Designing an antibody Fv against a HicA family toxin

A loop leucine, sitting among lysines, is the most distinctive residue of this site on the target, an addiction module toxin of the HicA family. The site also takes in a helix and a strand carrying both acidic and basic side chains.

Target sequence: MPKIPRNISGKELAKLLGKFGYEVKREKGSHIRLVSNLKGYEHKITLPDHDPIKIGTLSNILNDIALYLKMTKEKLIEELFQK

Starting Fv: VH: EVTLKESGPALVKPTQTLTLTCTFSGFSDKFSLINAGWIRQPPGKALEWLANILYLDDMLYNPSLKNRLTISKDTSKNQVVLTMTNMDPVDTATYYCARISLLTFAVWGQGTMVTVSS VL: DIQMTQSPSSLSASVGDRVTITCLASEDIGIALAWYQQKPGKAPKLLIYAASNLHSGVPSRFSGSGSGTDYTLTISSLQPEDFATYYCQQIKSFPYTFGGGTKVEIK

Predicted structure:
């Protein structure tokens, strides 16, 4: 039953995504561009550089990441935000 | 293409502080976004991870070295700096800097030999 | 800490042989494993990332497999330039530990 945090910023999320091979490639305006090659092919995502990220936007970003990583959203939330 | 070059003293006496610098060149992104780490290898022995500096200066240190390590970036010189206090003869090793990519040490410097002797 | 056990510690093989090196993690590390090649007097080179992905420029005779706790590096047809020591590394959990290495010698 992990919950999506209500107060996470784009920069904080970018740091946490590092364990899944996401690297920040550019910070421009209010956007953070990340790329992962963990699955042997490239996945590009853009995070809003906001503090906090709106919950609906965060949820959509997590859906996209979970599809790339081939894991459930619940498992992804657990890996990112538990402990 | 990114290249890395270590510098620092070749000979250090016990208890002294070691400072090593790693100069990056050939990178296409801002240096501030580069992830880097340090690894050492005693003569004839296995590799040992020392420290990483990641996005937003997120620093990780090998806990076996009891807070003897400090890693930092000097963006004015495109350098990653490692400081290791209270050197001992057991710390004699080749010290490598590396760029972190693909969750791994994807590009390594040539290494610098550090000898600690009284 | 996660311990990484490599076997064998050394081996000798002939050019053309299929060589397999194993790495065992003391706990589940998923695909968070890398393989490096180190020739005497040189820095290590990355061969394989995420357990099975070939790093750019690495010959296709190298391959990695495994997940969980058991991993292998395979050289399908050993070449003279493959004389080196090979290391695995886990990058799942802090501290990021290396295996003890496998020295490959050409007969």
């Amino acid at each position: 039953m992990p919950k999506i945090p209500r107060n996470i910023s784009g920069k904080e999320l970018a740091k946490l995504l590092g364990k899944f091979g996401y690297e920040v490639k550019r910070e421009k305006g209010s956007h953070i561009r990340l790329v992962s090659n963990l699955k042997g092919y490239e996945h590009k995502i853009t995070l809003p550089d906001h503090d906090p990220i709106k919950i609906g936007t965060l949820s959509n970003i997590l859906n996209d990441i979970a599809l790339y990583l081939k894991m459930t959203k619940e498992k992804l939330i657990e890996e990112l935000f538990q402990k | 293409e990114v290249t890395l070059k270590e510098s620092g003293p070749a000979l250090v006496k016990p208890t002294q502080t070691l400072t090593l610098t790693c100069t990056f060149s050939g990178f296409s992104d801002k240096f501030s976004l580069i992830n880097a780490g340090w690894i050492r290898q005693p003569p004839g022995k296995a590799l040992e991870w020392l420290a990483n500096i990641l996005y937003l200066d997120d620093m990780l240190y090998n806990p076996s070295l009891k807070n003897r390590l400090t890693i930092s970036k000097d963006t004015s010189k495109n350098q990653v700096v490692l400081t290791m206090t209270n050197m001992d003869p057991v710390d004699t090793a080749t010290y490598y800097c590396a760029r972190i990519s693909l969750l791994t040490f994807a590009v390594w410097g040539q290494g610098t030999m550090v000898t600690v002797s009284s | 800490d996660i311990q990484m056990t490599q076997s064998p510690s050394s081996l000798s093989a002939s050019v053309g042989d299929r060589v397999t090196i194993t790495c065992l993690a003391s706990e589940d590390i998923g695909i968070a494993l890398a393989w490096y090649q180190q020739k005497p007097g040189k820095a290590p080179k990355l061969l394989i990332y995420a357990a099975s992905n070939l790093h750019s420029g690495v010959p296709s005779r190298f391959s990695g497999s495994g997940s969980g706790t058991d991993y292998t590096l395979t050289i399908s047809s050993l070449q003279p330039e493959d004389f080196a020591t090979y290391y695995c590394q886990q990058i799942k959990s802090f501290p990021y530990t290396f295996g003890g290495g496998t020295k490959v010698e050409i007969k």

All structures and effects on binding here come from computation, and none has been measured. Numbering runs sequentially along each chain rather than following an antibody scheme. Binder residues are labelled heavy or light, and all others belong to the target.

In the starting model, that leucine, Leu38, touches heavy Leu103 and light Ile31. CDR-H2 lies against the helix around Lys15, while CDR-H1 and CDR-H3 meet the strand from Glu23 to Glu27. Each variant is made from the best design so far and compared with it.

1. Light Ile31 to Trp enlarges a CDR-L1 contact with Leu38, and light Lys92 to Tyr changes a CDR-L3 residue with no steady partner. The pair is predicted to be harmless but no better, and is not kept. The tryptophan still meets Leu38, now joined by light Tyr49, while light Tyr92 finds no lasting contact.

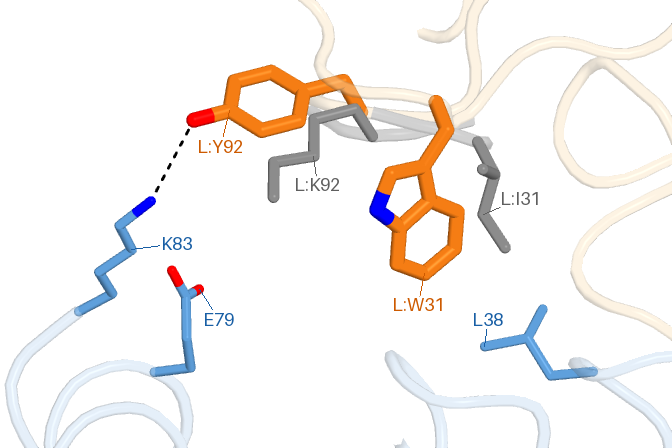
Light Ile31 to Trp and light Lys92 to Tyr, with old side chains gray, new ones orange, and target Leu38, Glu79 and Lys83 blue. These views use one predicted model apiece and draw its polar contacts as dashes; a bond that most other predictions lack is treated as absent in the text.

2. Heavy Leu56 to Glu comes with light Ile31 to Phe. The leucine, in CDR-H2, rests against Lys11 and Lys15, and the isoleucine against Leu38. This is predicted to be very damaging. No reliable binding arrangement emerges, so contacts cannot show which replacement is responsible.

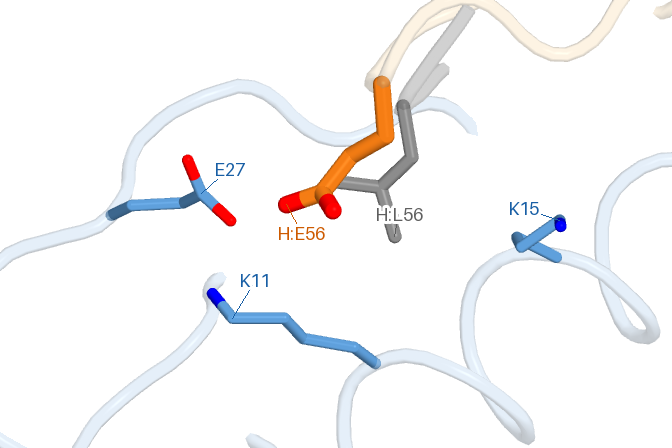
Heavy Leu56 to Glu, overlaid on the earlier pose beside target Lys11, Lys15 and Glu27.

3. Heavy Ser101 to Arg replaces a CDR-H3 residue that hydrogen-bonds to Glu23. It is predicted to be tolerated, without gain, so serine stays. Arginine forms a salt bridge with Glu23 but also approaches Lys25, and the attraction and repulsion may cancel.

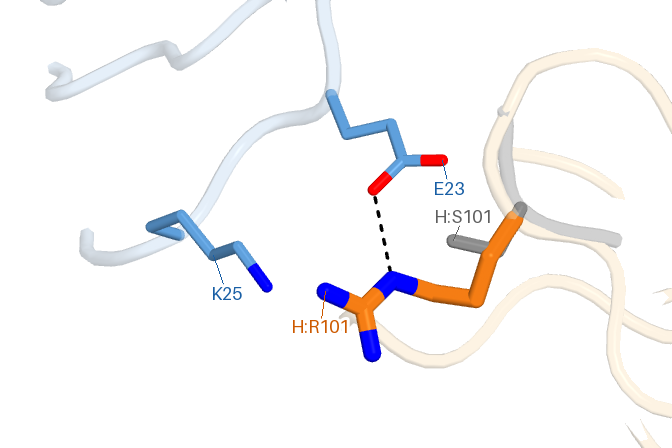
Heavy Ser101 to Arg with target Glu23 and Lys25.

4. Heavy Tyr55 to Phe is paired with light Ile31 to Asn, at the Leu38 contact. The CDR-H2 tyrosine touches Ala14, Lys15 and Val24 and hydrogen-bonds to Glu27. The result is computed to be strongly unfavorable, and the Fv cannot be placed with confidence. Losing the tyrosine hydroxyl, the nonpolar contact with Leu38, or both could explain it.

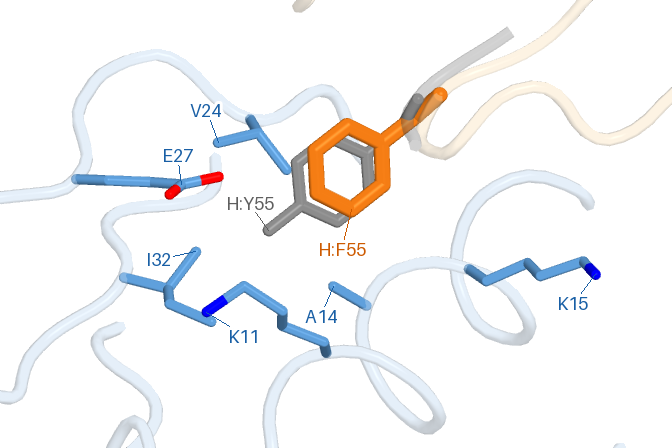
Heavy Tyr55 to Phe near target Ala14, Lys15, Val24 and Glu27.

5. Heavy Asp58 to Leu removes a CDR-H2 charge lying against Lys15. The replacement is predicted to be helpful and is carried forward. Leucine keeps that contact as the Fv shifts: heavy Leu54 reaches Gly18, heavy Leu56 gains a backbone hydrogen bond with Lys15, and heavy Arg99 moves away from Lys25, although heavy Ser101 loses its bond to Glu23. Lysine has a long hydrocarbon stem, which probably suits a nonpolar neighbor.

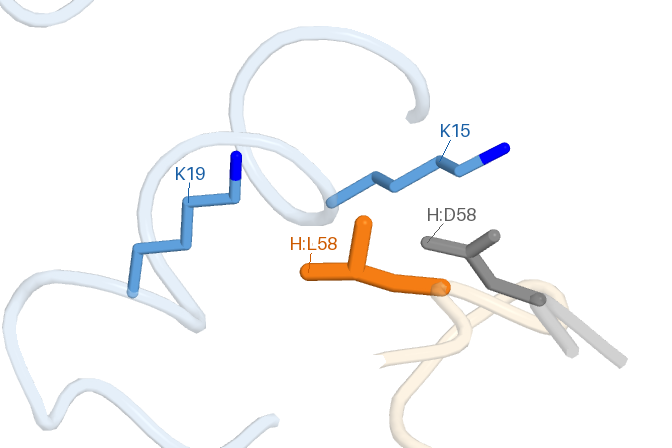
Heavy Asp58 to Leu beside target Lys15 and Lys19.

6. Heavy Asp29 to Glu and light Gly30 to Asn change CDR-H1 and CDR-L1 positions with no steady target contact. Together they are computed to be favorable, and both are kept. The asparagine only grazes Leu38 and Lys39, and the glutamate has no regular partner. Heavy Leu33 regains Val24 and light Tyr49 meets Asn37, so the benefit may be indirect.

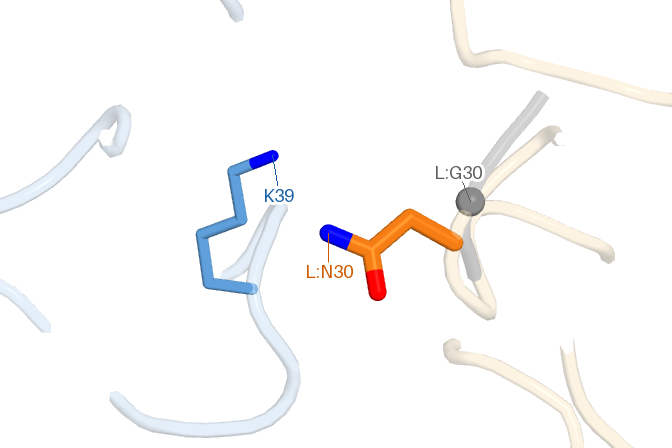
Light Gly30 to Asn next to target Lys39.

7. Heavy Tyr55 to Arg swaps out the ring spanning Ala14 and Lys15 on the helix and Val24 and Glu27 on the strand. This is predicted to be severely harmful, leaving no dependable model of the complex. Arginine could pair with Glu27 in principle, but it probably packs less well and adds positive charge among lysines.

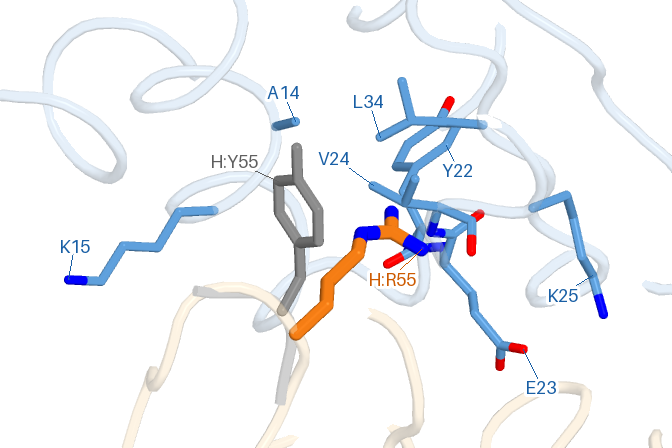
Heavy Tyr55 to Arg, overlaid on the earlier pose near target Ala14, Lys15, Val24 and Lys25.

8. Heavy Leu56 to Tyr alters the contact with Lys11 and Lys15, while light Tyr49 to Ser shrinks a framework residue touching Asn37. The combination is predicted to be damaging. The serine loses touch with the target, and heavy Tyr56 takes over the Glu27 hydrogen bond from heavy Tyr55, which bonds to the helix backbone instead. The two tyrosines appear to compete.

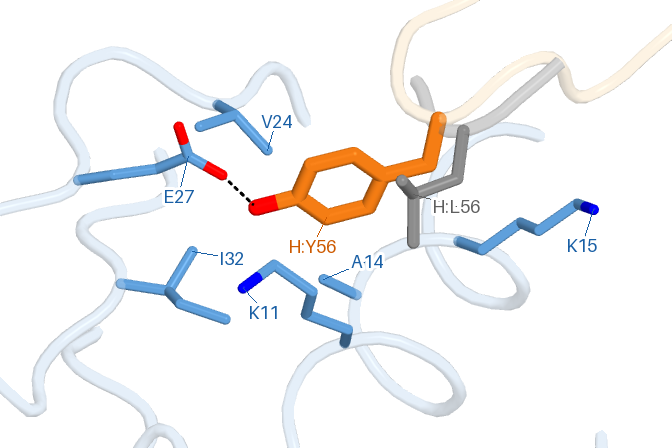
Heavy Leu56 to Tyr among target Lys11, Ala14, Lys15 and Glu27.

9. Heavy Leu56 to Tyr is now made alone, at the same contact with Lys11 and Lys15. It is computed to be strongly unfavorable. Heavy Tyr55 again surrenders Glu27, suggesting that the new ring's extra contacts do not pay for displacing its neighbor. Why the loss is milder alongside light Ser49 is unclear.

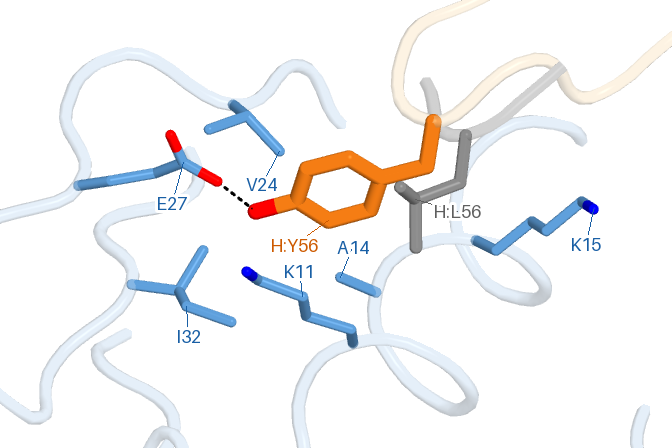
Heavy Leu56 to Tyr with target Lys11, Lys15, Val24 and Glu27.

10. Heavy Leu58 to Phe enlarges the side chain on Lys15, and light Ile91 to Val shortens a CDR-L3 contact with Leu38. The variant is predicted to be harmful. Phenylalanine reaches Lys19 as well, but valine hardly meets Leu38 and heavy Leu56 loses its backbone hydrogen bond. Either replacement could be at fault.

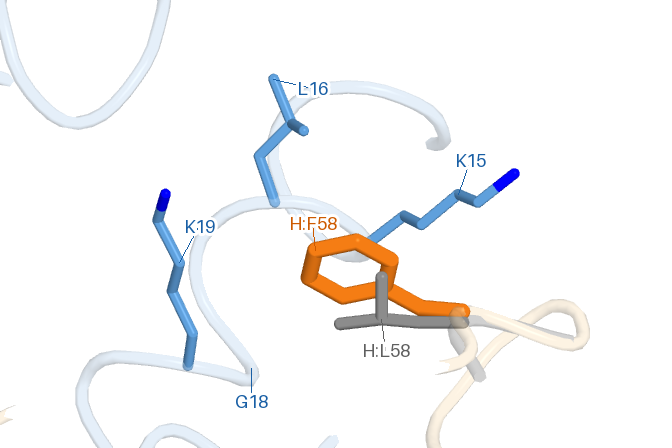
Heavy Leu58 to Phe beside target Lys15, Gly18 and Lys19.

11. Heavy Leu56 to Tyr, at Lys11 and Lys15, is combined with heavy Ser101 to Phe, where serine now only brushes Glu23 and Lys25. This is predicted to be highly damaging. Phenylalanine makes scant contact with Glu23, and heavy Tyr55 is once more displaced from Glu27, the likely main cost.

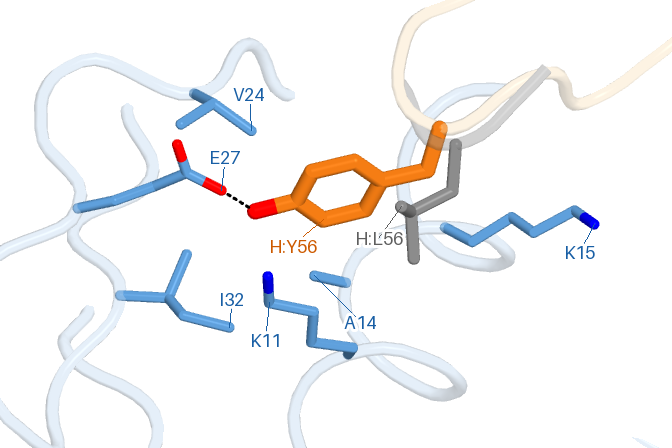
Heavy Leu56 to Tyr near target Ala14, Lys15, Glu27 and Ile32.

12. Heavy Leu33 to Trp enlarges a CDR-H1 residue on Val24 and Glu27, and light Lys92 to Arg changes one without a steady partner. The pair is computed to be roughly neutral and is left behind. Tryptophan covers Val24 through Glu27 and hydrogen-bonds to the latter, while arginine forms a salt bridge with Glu79. Contacts lost by heavy Tyr55 and heavy Leu56 may offset these gains.

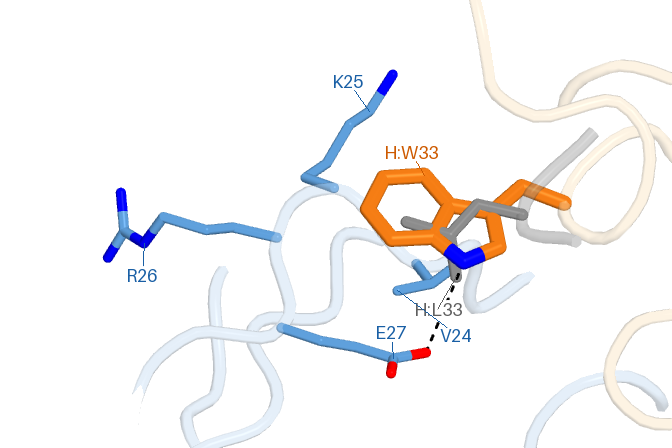
Heavy Leu33 to Trp along target Val24, Lys25, Arg26 and Glu27.

13. Heavy Leu56 to Asp puts an acid where leucine leans on Lys11 and Lys15. It is predicted to be very harmful, and no trustworthy pose results. Taken with the glutamate in variant 2, this suggests that packing against these lysines matters more than matching their charge.

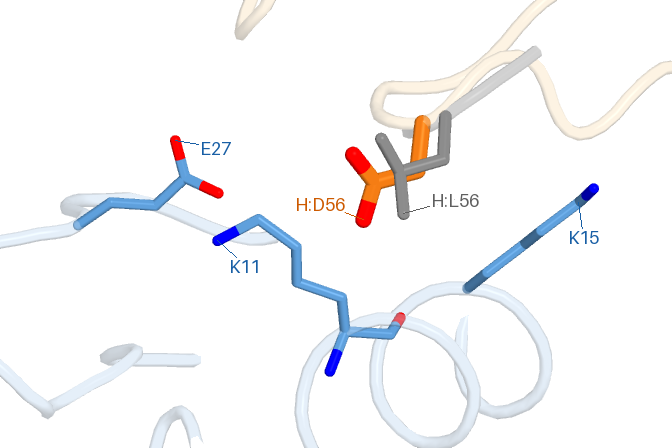
Heavy Leu56 to Asp, overlaid on the earlier pose by target Lys11, Lys15 and Glu27.

14. Heavy Leu54 to Phe changes the CDR-H2 contact with Gly18. Heavy Leu102 to Ser changes a CDR-H3 residue that touches Glu23 and Asn37 and has a backbone hydrogen bond with Glu23. The pair is predicted to be advantageous, and both carry forward. Serine retains that bond and adds others to the backbones of Gly21 and Asn37, while heavy Leu103 gains Lys19 and Phe20. Phenylalanine lies over Gly18, where the absence of a side chain plausibly leaves room for a ring. The two contributions cannot be separated.

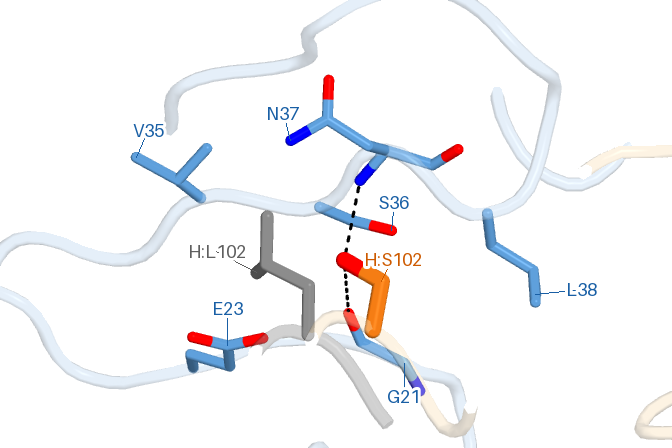
Heavy Leu102 to Ser among target Gly21, Glu23 and Asn37.

15. Heavy Tyr55 to Ile replaces the ring linking helix and strand, and heavy Ser102 to Lys replaces the partner of Gly21 and Asn37. The outcome is computed to be strongly unfavorable. Isoleucine holds Ala14 and Lys15 but misses Val24 and Glu27, and lysine lacks the bonds to Gly21 and Asn37. Both losses may count.

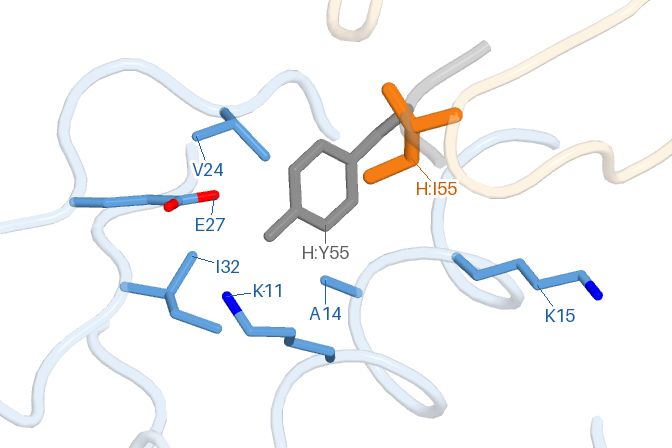
Heavy Tyr55 to Ile with target Ala14, Lys15, Val24 and Glu27.

16. Heavy Leu33 to Ile reshapes the contact with Val24, and heavy Leu58 to Asp restores the original acid at Lys15. This is predicted to be harmful. Isoleucine adds Lys25 and aspartate still touches Lys15, but heavy Phe54 leaves Gly18 and heavy Tyr55 leaves Lys15. Variant 5 makes the aspartate the likelier cause.

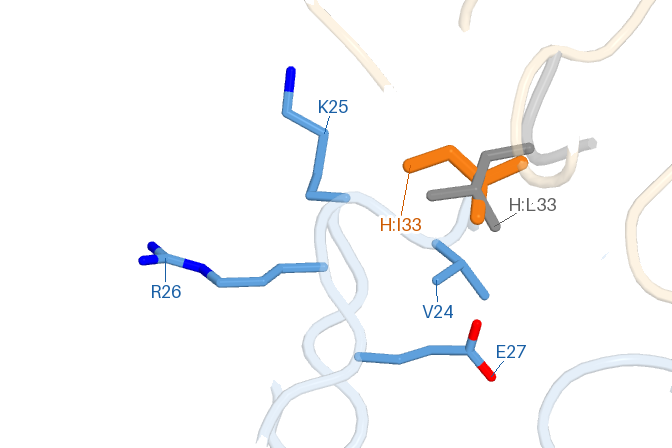
Heavy Leu33 to Ile along target Val24, Lys25, Arg26 and Glu27.

17. Heavy Phe54 to Pro removes the ring over Gly18, and light Tyr96 to Arg replaces a CDR-L3 residue hydrogen-bonded to the Lys19 backbone. Together they are predicted to be very damaging. Neither new residue holds a contact, and the Fv shifts, pulling heavy Tyr55 off Ala14 and Lys15. Proline may distort CDR-H2, and arginine may be repelled by the lysine-rich helix.

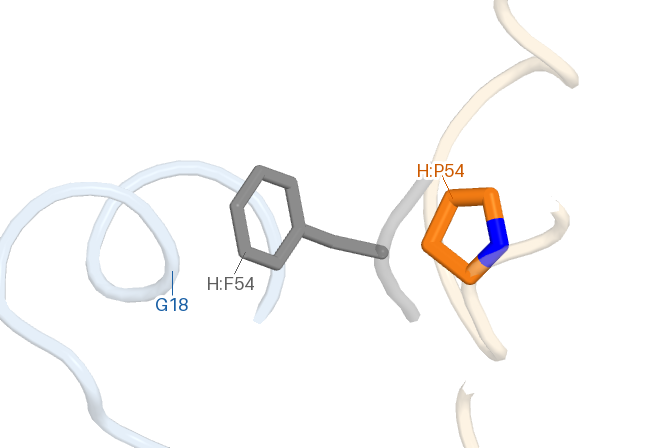
Heavy Phe54 to Pro near target Gly18.

The best design overall is variant 14, predicted to bind far better than the start, with a confidently modelled interface. It carries heavy Asp29 to Glu, heavy Leu54 to Phe, heavy Asp58 to Leu, heavy Leu102 to Ser and light Gly30 to Asn.

Final Fv: VH: EVTLKESGPALVKPTQTLTLTCTFSGFSEKFSLINAGWIRQPPGKALEWLANIFYLDLMLYNPSLKNRLTISKDTSKNQVVLTMTNMDPVDTATYYCARISSLTFAVWGQGTMVTVSS VL: DIQMTQSPSSLSASVGDRVTITCLASEDINIALAWYQQKPGKAPKLLIYAASNLHSGVPSRFSGSGSGTDYTLTISSLQPEDFATYYCQQIKSFPYTFGGGTKVEIK

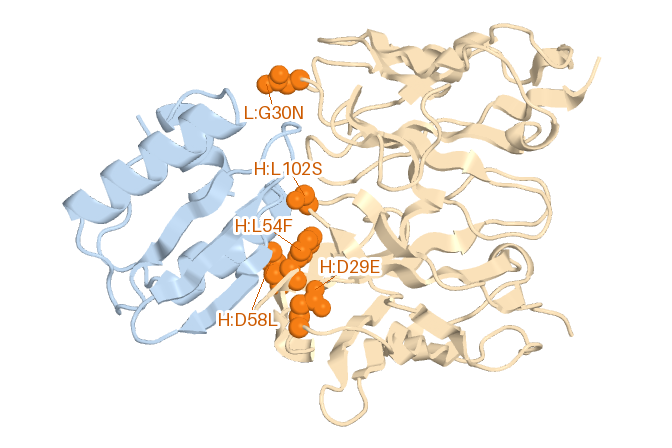
The final complex, with the target pale blue, the binder pale orange, and side chains that differ from the start as orange spheres.

Against this target, the predictions favor uncharged packing along the helix despite its lysines. CDR-H2 supplies most of it: heavy Leu56 and heavy Leu58 lie against lysine side chains, and heavy Tyr55 reaches across to hydrogen-bond with Glu27. An aromatic ring at heavy 54 and a small hydrogen-bonding residue at heavy 102 are favored as a pair. Nonpolar heavy Leu103 and light Ile91 cover Leu38, while light Asn30, light Asn53 and light Tyr96 add hydrogen bonds.

The predictions argue against acids at heavy 56 or 58, replacing heavy Tyr55, or crowding it with a second tyrosine at heavy 56. Variants that add salt bridges through heavy 101 or light 92 bring no computed gain, so preserving the CDR-H2 packing appears to matter more than pairing charges.